# Mutants of a four-helix minibinder against aspartate 1-decarboxylase

The target is bacterial aspartate 1-decarboxylase, and the binder is a 93-residue minibinder.

Target sequence: MLRIVLGGKIHRASVTGCELEYEGSLEVDQDLLDKVDMIPGEKVDVYNITNGARFSTYLIAGKRGSKVVCVKGAAARLCEPADKIIIATYRMIDESEVRTFKPRILRMNEDNTPIGH

Starting design: GGEERLEELLRLVRELIEEMEGEDREEWMALVEEAMEQLEKVEESGVVDSEKLRELVKRLEAKFEEKPPGMPRETRHAIKQLLYYLRILARRQ

This is the structural model for those sequences.
């Protein structure tokens, strides 16, 4: 039996920009994506801590070292710059493996650097 | 990186403020010009005057919280982006 579990999470990322005039996506600094095993093109769920909005989109890679977290397209109406968001991916794991599976989690400083790095 | 982004944002905000009218336009322009001067000093010296930047951020935040009617969403967002990056810059020593 498969269970859907948290795969990766970026906690309290700061929205660096919102671009309404772009196709829907979430652009994230690829260095951050690598740390949580998220890949460009992957579906993500986004939870806006600041305003309570929730939406799904897909990832695109942002420039390494830029610390970018930019909400694009229709979802840009659900965020404003400096909002704090949670970015989450989910995986289907066989229930026999769930006890040993560990999600990859980053917690963020305001400048989008990982806490503890 | 961050300084390049700030420079682009300051130019964008100045452009957007030019479309505003009256006393609000002049007040916003003065704050943006002051921010440009602080960024120039950082670019020239590599040194951040954190006290002065924090004061400037406070004044920008206070002006923004006045909630002026008729400010376009694009302008409001650009100012919020500017404030975000100015706060980050103000934390550097």
């Amino acid at each position: 039996m498969l269970r859907i579990v948290l795969g990766g999470k970026i906690h309290r990322a700061s929205v660096t920009g919102c671009e309404l005039e772009y196709e829907g996506s979430l652009e994230v600094d690829q260095d951050l994506l690598d740390k949580v095993d998220m890949i460009p093109g992957e579906k993500v769920d986004v939870y806006n801590i600041t305003n309570g909005a929730r939406f799904s989109t897909y990832l695109i890679a942002g420039k390494r070292g830029s610390k970018v977290v930019c909400v694009k397209g229709a979802a840009a109406r659900l965020c404003e710059p400096a909002d704090k968001i949670i970015i989450a991916t989910y995986r289907m794991i066989d229930e026999s493996e769930v006890r040993t599976f560990k999600p990859r989690i980053l917690r963020m400083n305001e400048d989008n650097t990982p806490i503890g790095h | 990186g961050g300084e390049e982004r700030l420079e682009e944002l300051l130019r964008l905000v100045r452009e957007l403020i030019e479309e505003m009218e009256g006393e609000d336009r002049e007040e916003w322009m003065a704050l943006v010009e002051e921010a440009m001067e602080q960024l120039e000093k950082v670019e020239e010296s590599g040194v951040v005057d954190s006290e002065k930047l924090r004061e400037l951020v406070k004044r920008l935040e206070a002006k923004f919280e006045e909630k002026p009617p008729g400010m376009p969403r694009e302008t409001r967002h650009a100012i919020k982006q500017l404030l975000y990056y100015l706060r980050i810059l103000a934390r550097r020593q």

Every structure and every binding outcome described here comes from computer prediction; none was measured in a laboratory.

## 1. Positions 84, 87 and 91

The first mutant carries three changes on helix 4 of the starting design: Y to K at position 84, R to K at position 87 and R to G at position 91. Predicted affinity falls sharply, and the starting design remains the working design.

In the working design, Y84 packs against S14, T16, A82 and E110 of the target and hydrogen-bonds to the backbone of E110, while R87 and R91 form salt bridges with the E110 side chain. None of the three replacements is placed with confidence. Losing the tyrosine's aromatic ring is a plausible contributor, since lysine cannot replace it, but the changes came together and their effects cannot be separated.

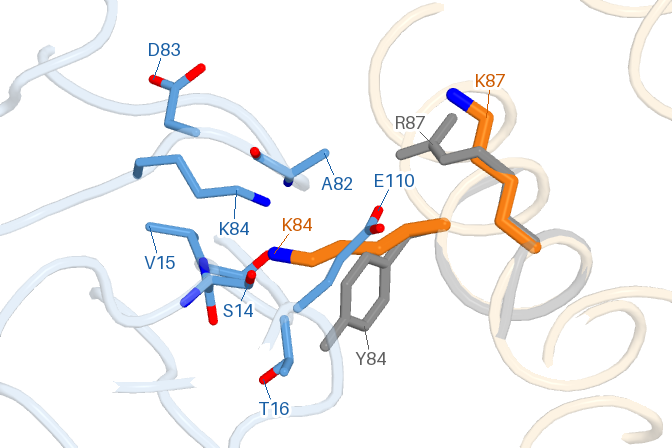
Close-up of Y84K and R87K laid onto the earlier design's pose, with the old side chains in gray, the new ones in orange and target residues including S14, T16, A82 and E110 in blue. Only one of the repeated predictions is pictured each time, with dashes for its possible hydrogen bonds; the text goes by what most predictions agree on, which may be fewer bonds.

## 2. Positions 2 and 73

This mutant combines G to L at position 2, on helix 1, with R to M at position 73, on helix 4. Predicted binding is improved, and the mutant becomes the working design.

Position 2 has no steady contact with the target before or after. R73 hydrogen-bonds to the backbone of the target's A76 but also sits near R77, which carries the same positive charge. M73 gives up that hydrogen bond and makes only light contact with L20 and R77. Relief from the like charges may outweigh the lost bond, though the pairing with G2L leaves the credit open. Elsewhere, K80 now packs against the target's E80, and I88 loses its packing on E110.

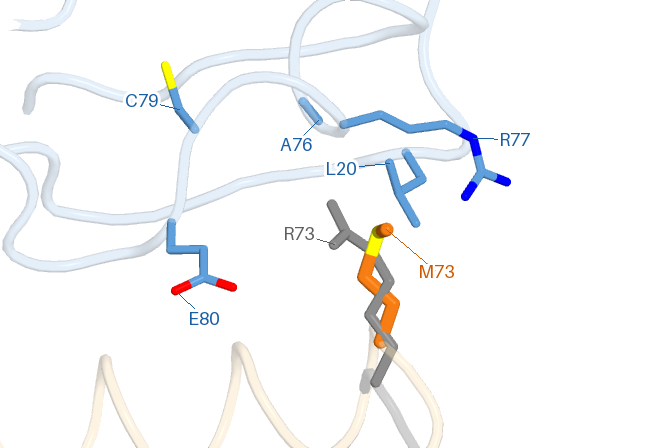
Close-up of R73M with target residues L20, A76, R77, C79 and E80.

## 3. Positions 73 and 76

Two nearby residues on helix 4 change here: M to E at position 73 and R to N at position 76. Computed binding goes down by a large margin, so the working design stays as it is.

M73 touches the target only lightly, at L20 and R77, whereas R76 forms a salt bridge with the target's E80. Neither new side chain has a confident placement. Asparagine is polar but uncharged, so it cannot restore the salt bridge, which probably contributes to the loss. E73 would bring a negative charge toward the positive R77, yet any benefit from that is not visible in this pair.

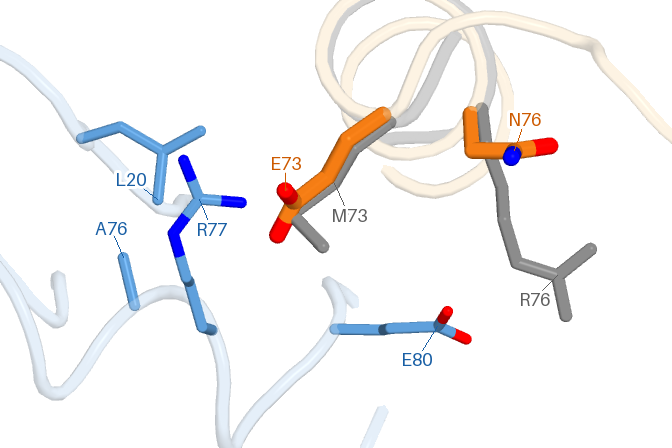
Close-up of M73E and R76N laid onto the earlier design's pose, with target residues L20, A76, R77 and E80.

## 4. Position 84

A single change is made on helix 4: Y to F at position 84. Predicted affinity falls steeply, and the mutant is not carried forward.

Y84 packs against the target's S14, T16 and A82 and hydrogen-bonds to the backbone of E110. Phenylalanine keeps an aromatic ring but has no hydroxyl, so it cannot make that bond through its side chain. Since nothing else changes, the result suggests that the hydroxyl matters here and that the ring alone is not enough. F84 itself has no reliable predicted position.

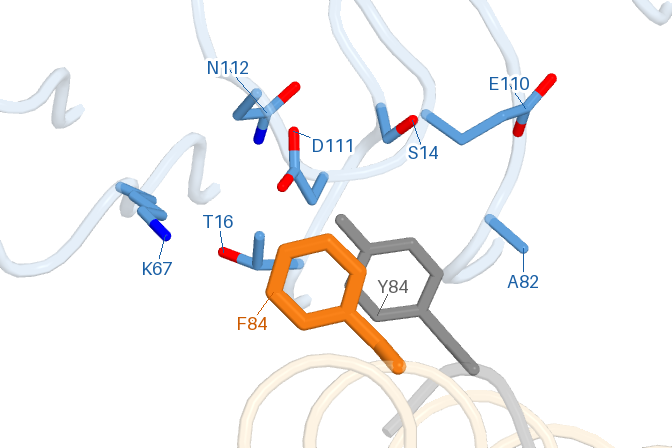
Close-up of Y84F with target residues including S14, T16, A82 and E110.

## 5. Position 91

Near the end of helix 4, this mutant changes R to Y at position 91. Predicted binding is essentially unchanged, and the working design is kept.

R91 forms a salt bridge with the target's E110, while Y91 settles into no steady contact. An uncharged tyrosine cannot replace the salt bridge, yet its loss costs almost nothing in the prediction. The likely reading is that this charge pair adds little to the interface as a whole.

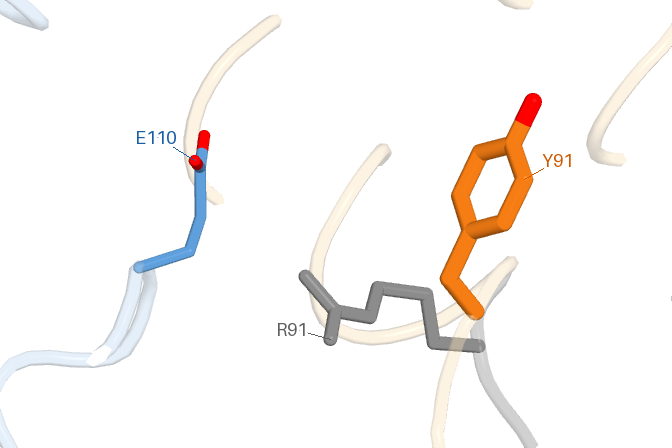
Close-up of R91Y with target residue E110.

## 6. Position 76

Here the only change is R to A at position 76, on helix 4. The mutant is predicted to bind far more weakly, and the working design stands.

R76 is the binder's partner for the negatively charged E80 of the target. Alanine has neither the charge nor the length to take over that salt bridge, and the predicted pose is no longer confident. With no other change in play, the drop points to the arginine itself as important, most likely through its charge.

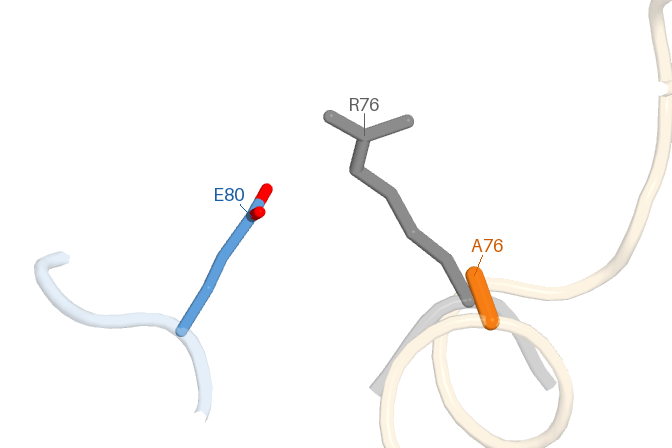
Close-up of R76A with target residue E80.

## 7. Positions 76, 87 and 91

Three helix 4 arginines are replaced together: R to N at position 76, R to W at position 87 and R to E at position 91. Computed binding drops heavily, and nothing is carried forward.

Before the changes, R76 pairs with the target's E80, R91 pairs with E110, and R87 makes only light contact with A82 and E110. None of the new residues is confidently placed. The mutant removes three positive charges from a surface facing acidic target residues, and E91 adds a negative one near E110, so poorer charge matching is a reasonable explanation. The share owed to each change is unknown.

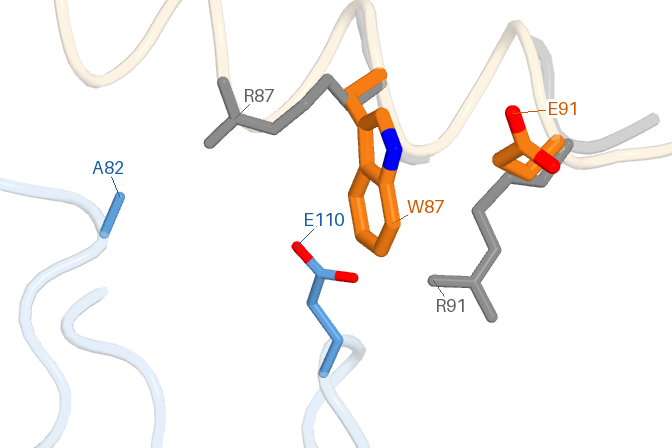
Close-up of R87W and R91E laid onto the earlier design's pose, with target residues A82 and E110.

## 8. Positions 76, 80 and 85

This mutant makes helix 4 more hydrophobic, with R to W at position 76, K to L at position 80 and Y to L at position 85. Predicted affinity is much reduced, and the working design is retained.

R76 and K80 both form salt bridges with the target's E80. K80 also packs on E80 and P81, and Y85 packs on T16. All three replacements lack a confident pose. Tryptophan and leucine carry no charge, so E80 loses both of its positive partners at once, a likely part of the decline. The effect of Y85L cannot be singled out.

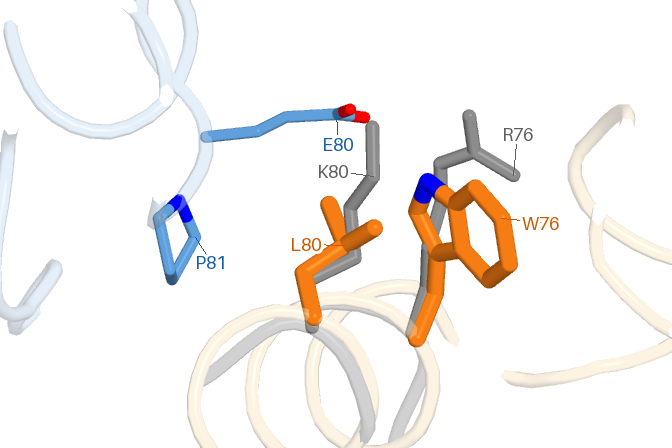
Close-up of K80L and R76W laid onto the earlier design's pose, with target residues E80 and P81.

## 9. Position 80

One helix 4 residue changes: K to V at position 80. Again the predicted affinity falls by a wide margin, leaving the working design in place.

K80 combines a salt bridge to the target's E80 with packing against E80 and P81. Valine is shorter and uncharged, and it finds no confident position. Because this change stands alone, it indicates that lysine is important at position 80, probably because it offers E80 a positive charge.

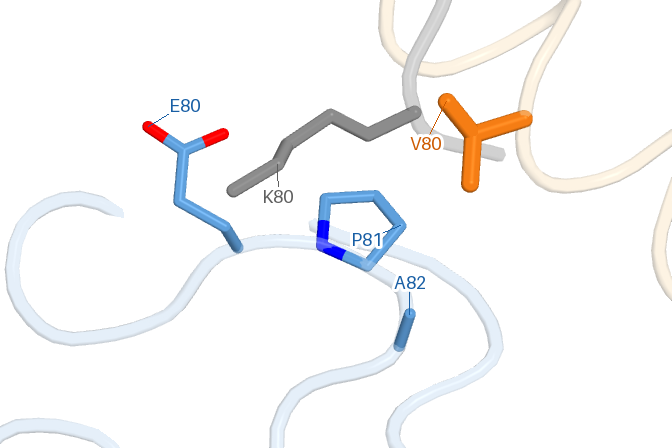
Close-up of K80V with target residues E80, P81 and A82.

## 10. Positions 76 and 85

The next pair of helix 4 changes is R to F at position 76 and Y to E at position 85. Predicted binding is severely reduced, and the working design does not move.

R76 pairs with the target's E80, and Y85 packs on T16. Phenylalanine offers bulk without charge, while glutamate replaces an aromatic ring with a negative charge. Neither has a dependable predicted contact. The missing salt bridge is a plausible cause, in keeping with R76A, but any separate cost of Y85E stays hidden.

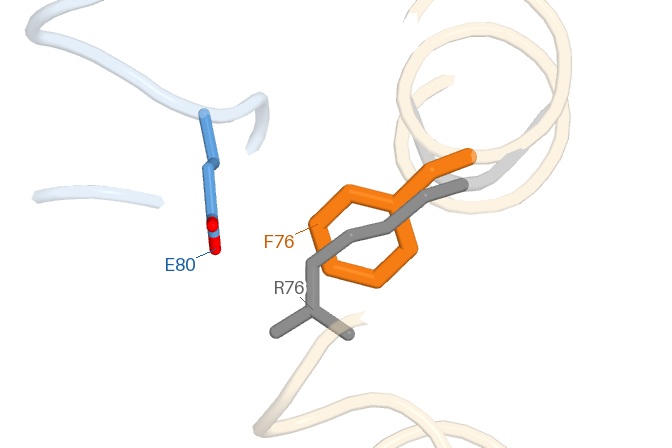
Close-up of R76F with target residue E80.

## 11. Positions 84 and 85

Adjacent tyrosines on helix 4 are replaced: Y to V at position 84 and Y to E at position 85. Computed binding goes down sharply, so both tyrosines stay in the working design.

Y84 packs on the target's S14, T16 and A82 and hydrogen-bonds to the backbone of E110; Y85 adds packing on T16. Valine has no ring and no hydroxyl, so it can supply neither the aromatic packing nor the hydrogen bond. That probably accounts for some of the loss, although Y85E changes at the same time.

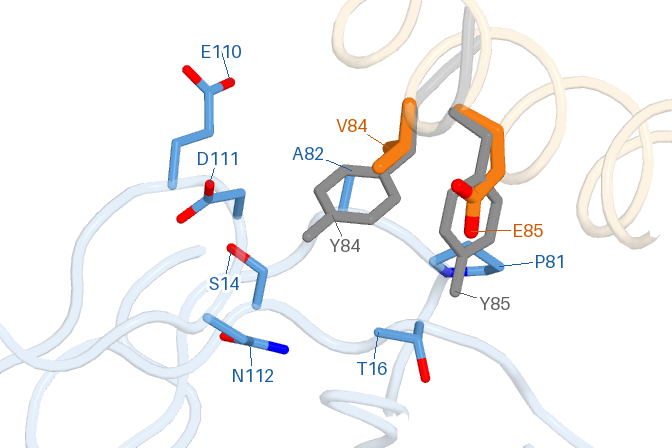
Close-up of Y84V and Y85E laid onto the earlier design's pose, with target residues including S14, T16, A82 and E110.

## 12. Positions 5 and 84

This mutant pairs R to E at position 5, on helix 1, with Y to W at position 84, on helix 4. Predicted affinity is again far lower, and the working design remains.

R5 only grazes the target's S66, while Y84 has its packing on S14, T16 and A82 and its hydrogen bond to the E110 backbone. Tryptophan is aromatic but larger than tyrosine and lacks the hydroxyl, so a poorer fit is the likelier problem. The charge reversal at position 5 could also contribute.

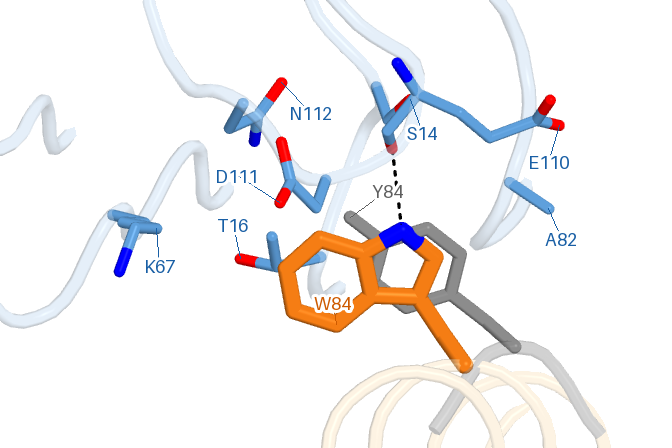
Close-up of Y84W with target residues including S14, T16, A82 and E110.

## 13. Position 81

A single helix 4 change is tested: Q to S at position 81. Predicted binding is improved, and S81 enters the working design.

Q81 hydrogen-bonds to the backbone of the target's T16 and packs on T16 and P81. S81 keeps the hydrogen bond and the packing on P81 but gives up the packing on T16. I88, farther along the helix, regains its packing on E110. A smaller polar side chain therefore seems sufficient, and perhaps a better fit, at this position.

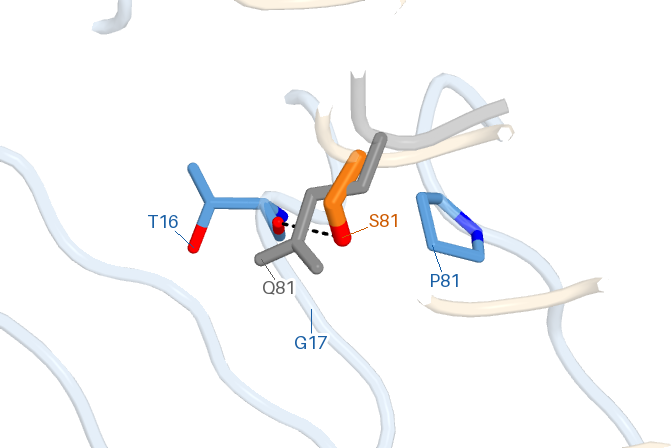
Close-up of Q81S with target residues T16, G17 and P81.

## 14. Position 80

On helix 4, the change is K to E at position 80. Predicted affinity falls heavily, and K80 is kept.

The lysine makes a salt bridge with the target's E80 and packs on E80 and P81. Glutamate reverses the charge, placing a negative group where the target is already negative. Repulsion is the natural inference, and the new side chain has no confident pose.

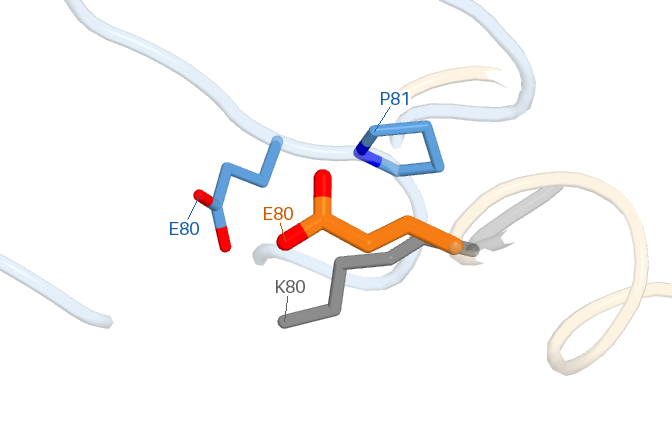
Close-up of K80E laid onto the earlier design's pose, with target residues E80 and P81.

## 15. Positions 76 and 77

Neighboring helix 4 residues change together: R to I at position 76 and H to E at position 77. The mutant's computed binding is far below that of the working design, which is kept.

R76 forms its salt bridge with the target's E80, and H77 packs on C18, E80 and P81. Isoleucine cannot pair with E80, and E77 brings another negative charge close to it. Both effects are likely to hurt, but the mutant does not show which matters more.

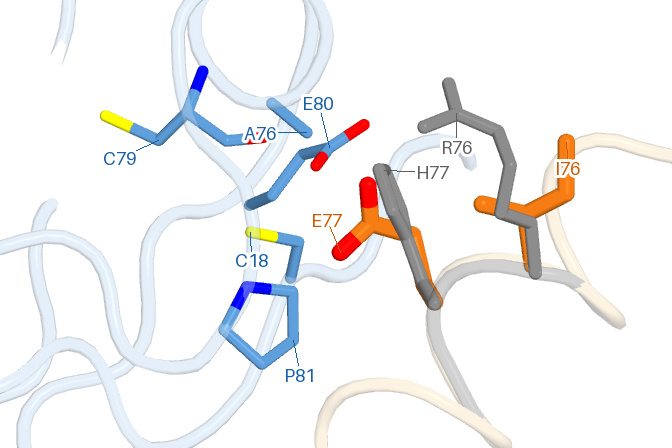
Close-up of H77E and R76I laid onto the earlier design's pose, with target residues C18, A76, C79, E80 and P81.

## 16. Position 12

This change is on helix 1: L to K at position 12. Predicted binding stays about the same, and the working design is not replaced.

Neither L12 nor K12 has a steady contact with the target. With no interaction gained or lost at this position, the flat result is unsurprising.

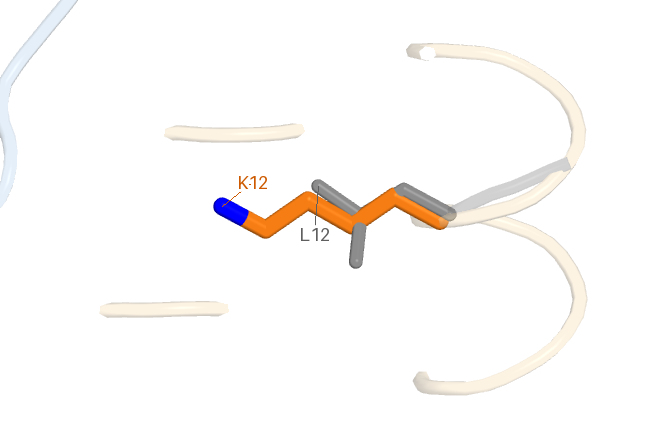
Close-up of L12K, where no target residue is close enough to be drawn.

## 17. Positions 9, 55 and 73

Three changes are spread across the binder: L to V at position 9 on helix 1, E to D at position 55 on helix 3, and M to L at position 73 on helix 4. Predicted affinity rises, and all three enter the working design.

Positions 9 and 55 have no steady target contact before or after. L73 packs on the target's R77, just as M73 does. The visible gain lies elsewhere: E4, on helix 1, forms a salt bridge with K63. This pairing of opposite charges may help, but the contacts do not show which change brings it about.

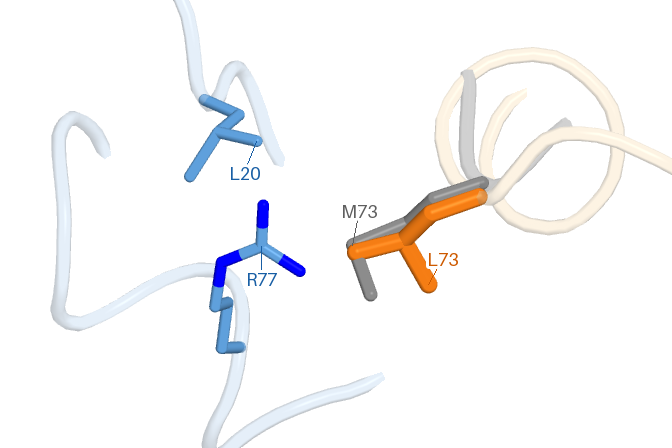
Close-up of M73L with target residues L20 and R77.

## 18. Position 80

The change is K to I at position 80, on helix 4. Predicted binding is greatly reduced, and the mutant is set aside.

I80 still packs on the target's P81, but the salt bridge and packing with E80 are gone. H77 also loses its packing on A76 and its hydrogen bond to the backbone of C79. Hydrophobic contact with P81 evidently does not make up for the missing positive charge in this prediction.

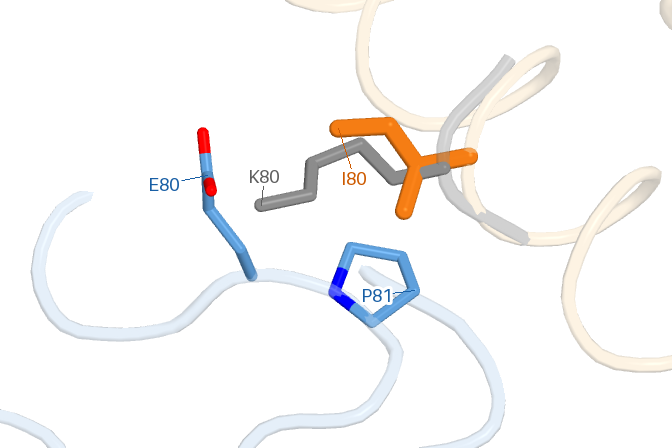
Close-up of K80I with target residues E80 and P81.

## The best design overall

The best design is the working design set by mutant 17. It differs from the start by G2L, L9V, E55D, R73L and Q81S, and its predicted affinity is far higher than that of the starting design.

Final design: GLEERLEEVLRLVRELIEEMEGEDREEWMALVEEAMEQLEKVEESGVVDSEKLRDLVKRLEAKFEEKPPGMPLETRHAIKSLLYYLRILARRQ

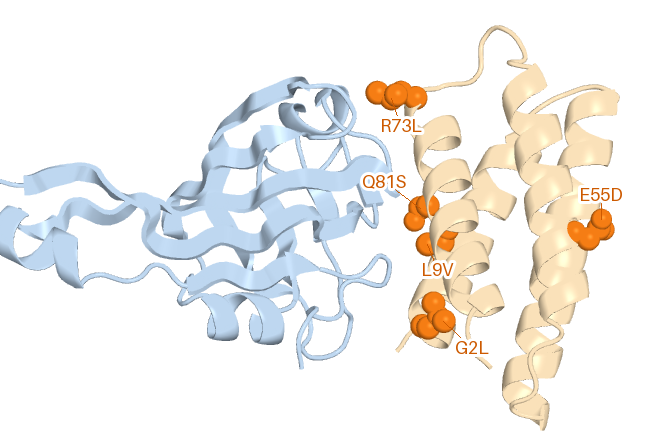
The whole final complex, with the target in pale blue, the binder in pale orange and the side chains that differ from the start as orange spheres.

## What this target wants from a binder

The predictions favor a binder that presents one helix, here helix 4, with positive charge facing the target's E80. Position 80 calls for lysine: valine, glutamate and isoleucine each fail there as single changes. Position 76 favors arginine. Alanine alone is costly, and every mutant with asparagine, tryptophan, phenylalanine or isoleucine there also falls, though always alongside other changes.

Position 84 favors tyrosine, which joins aromatic packing on S14, T16 and A82 to a hydrogen bond with the E110 backbone. Phenylalanine alone shows that losing the hydroxyl is costly; lysine, valine and tryptophan were tried only in combinations. Position 81 suits a small polar residue, with serine predicted to do better than glutamine.

Other lessons are less certain. An uncharged hydrophobic residue at position 73, near the target's R77, appears in both improved combinations, but its own effect was never isolated. Y85 and H77 contribute contacts, and replacements there were tested only with other changes. The same is true of R87. R91 can become tyrosine with little predicted cost, despite its salt bridge with E110.

Above all, the predictions advise against placing negative or merely hydrophobic side chains opposite E80, and against trading away the tyrosine at position 84.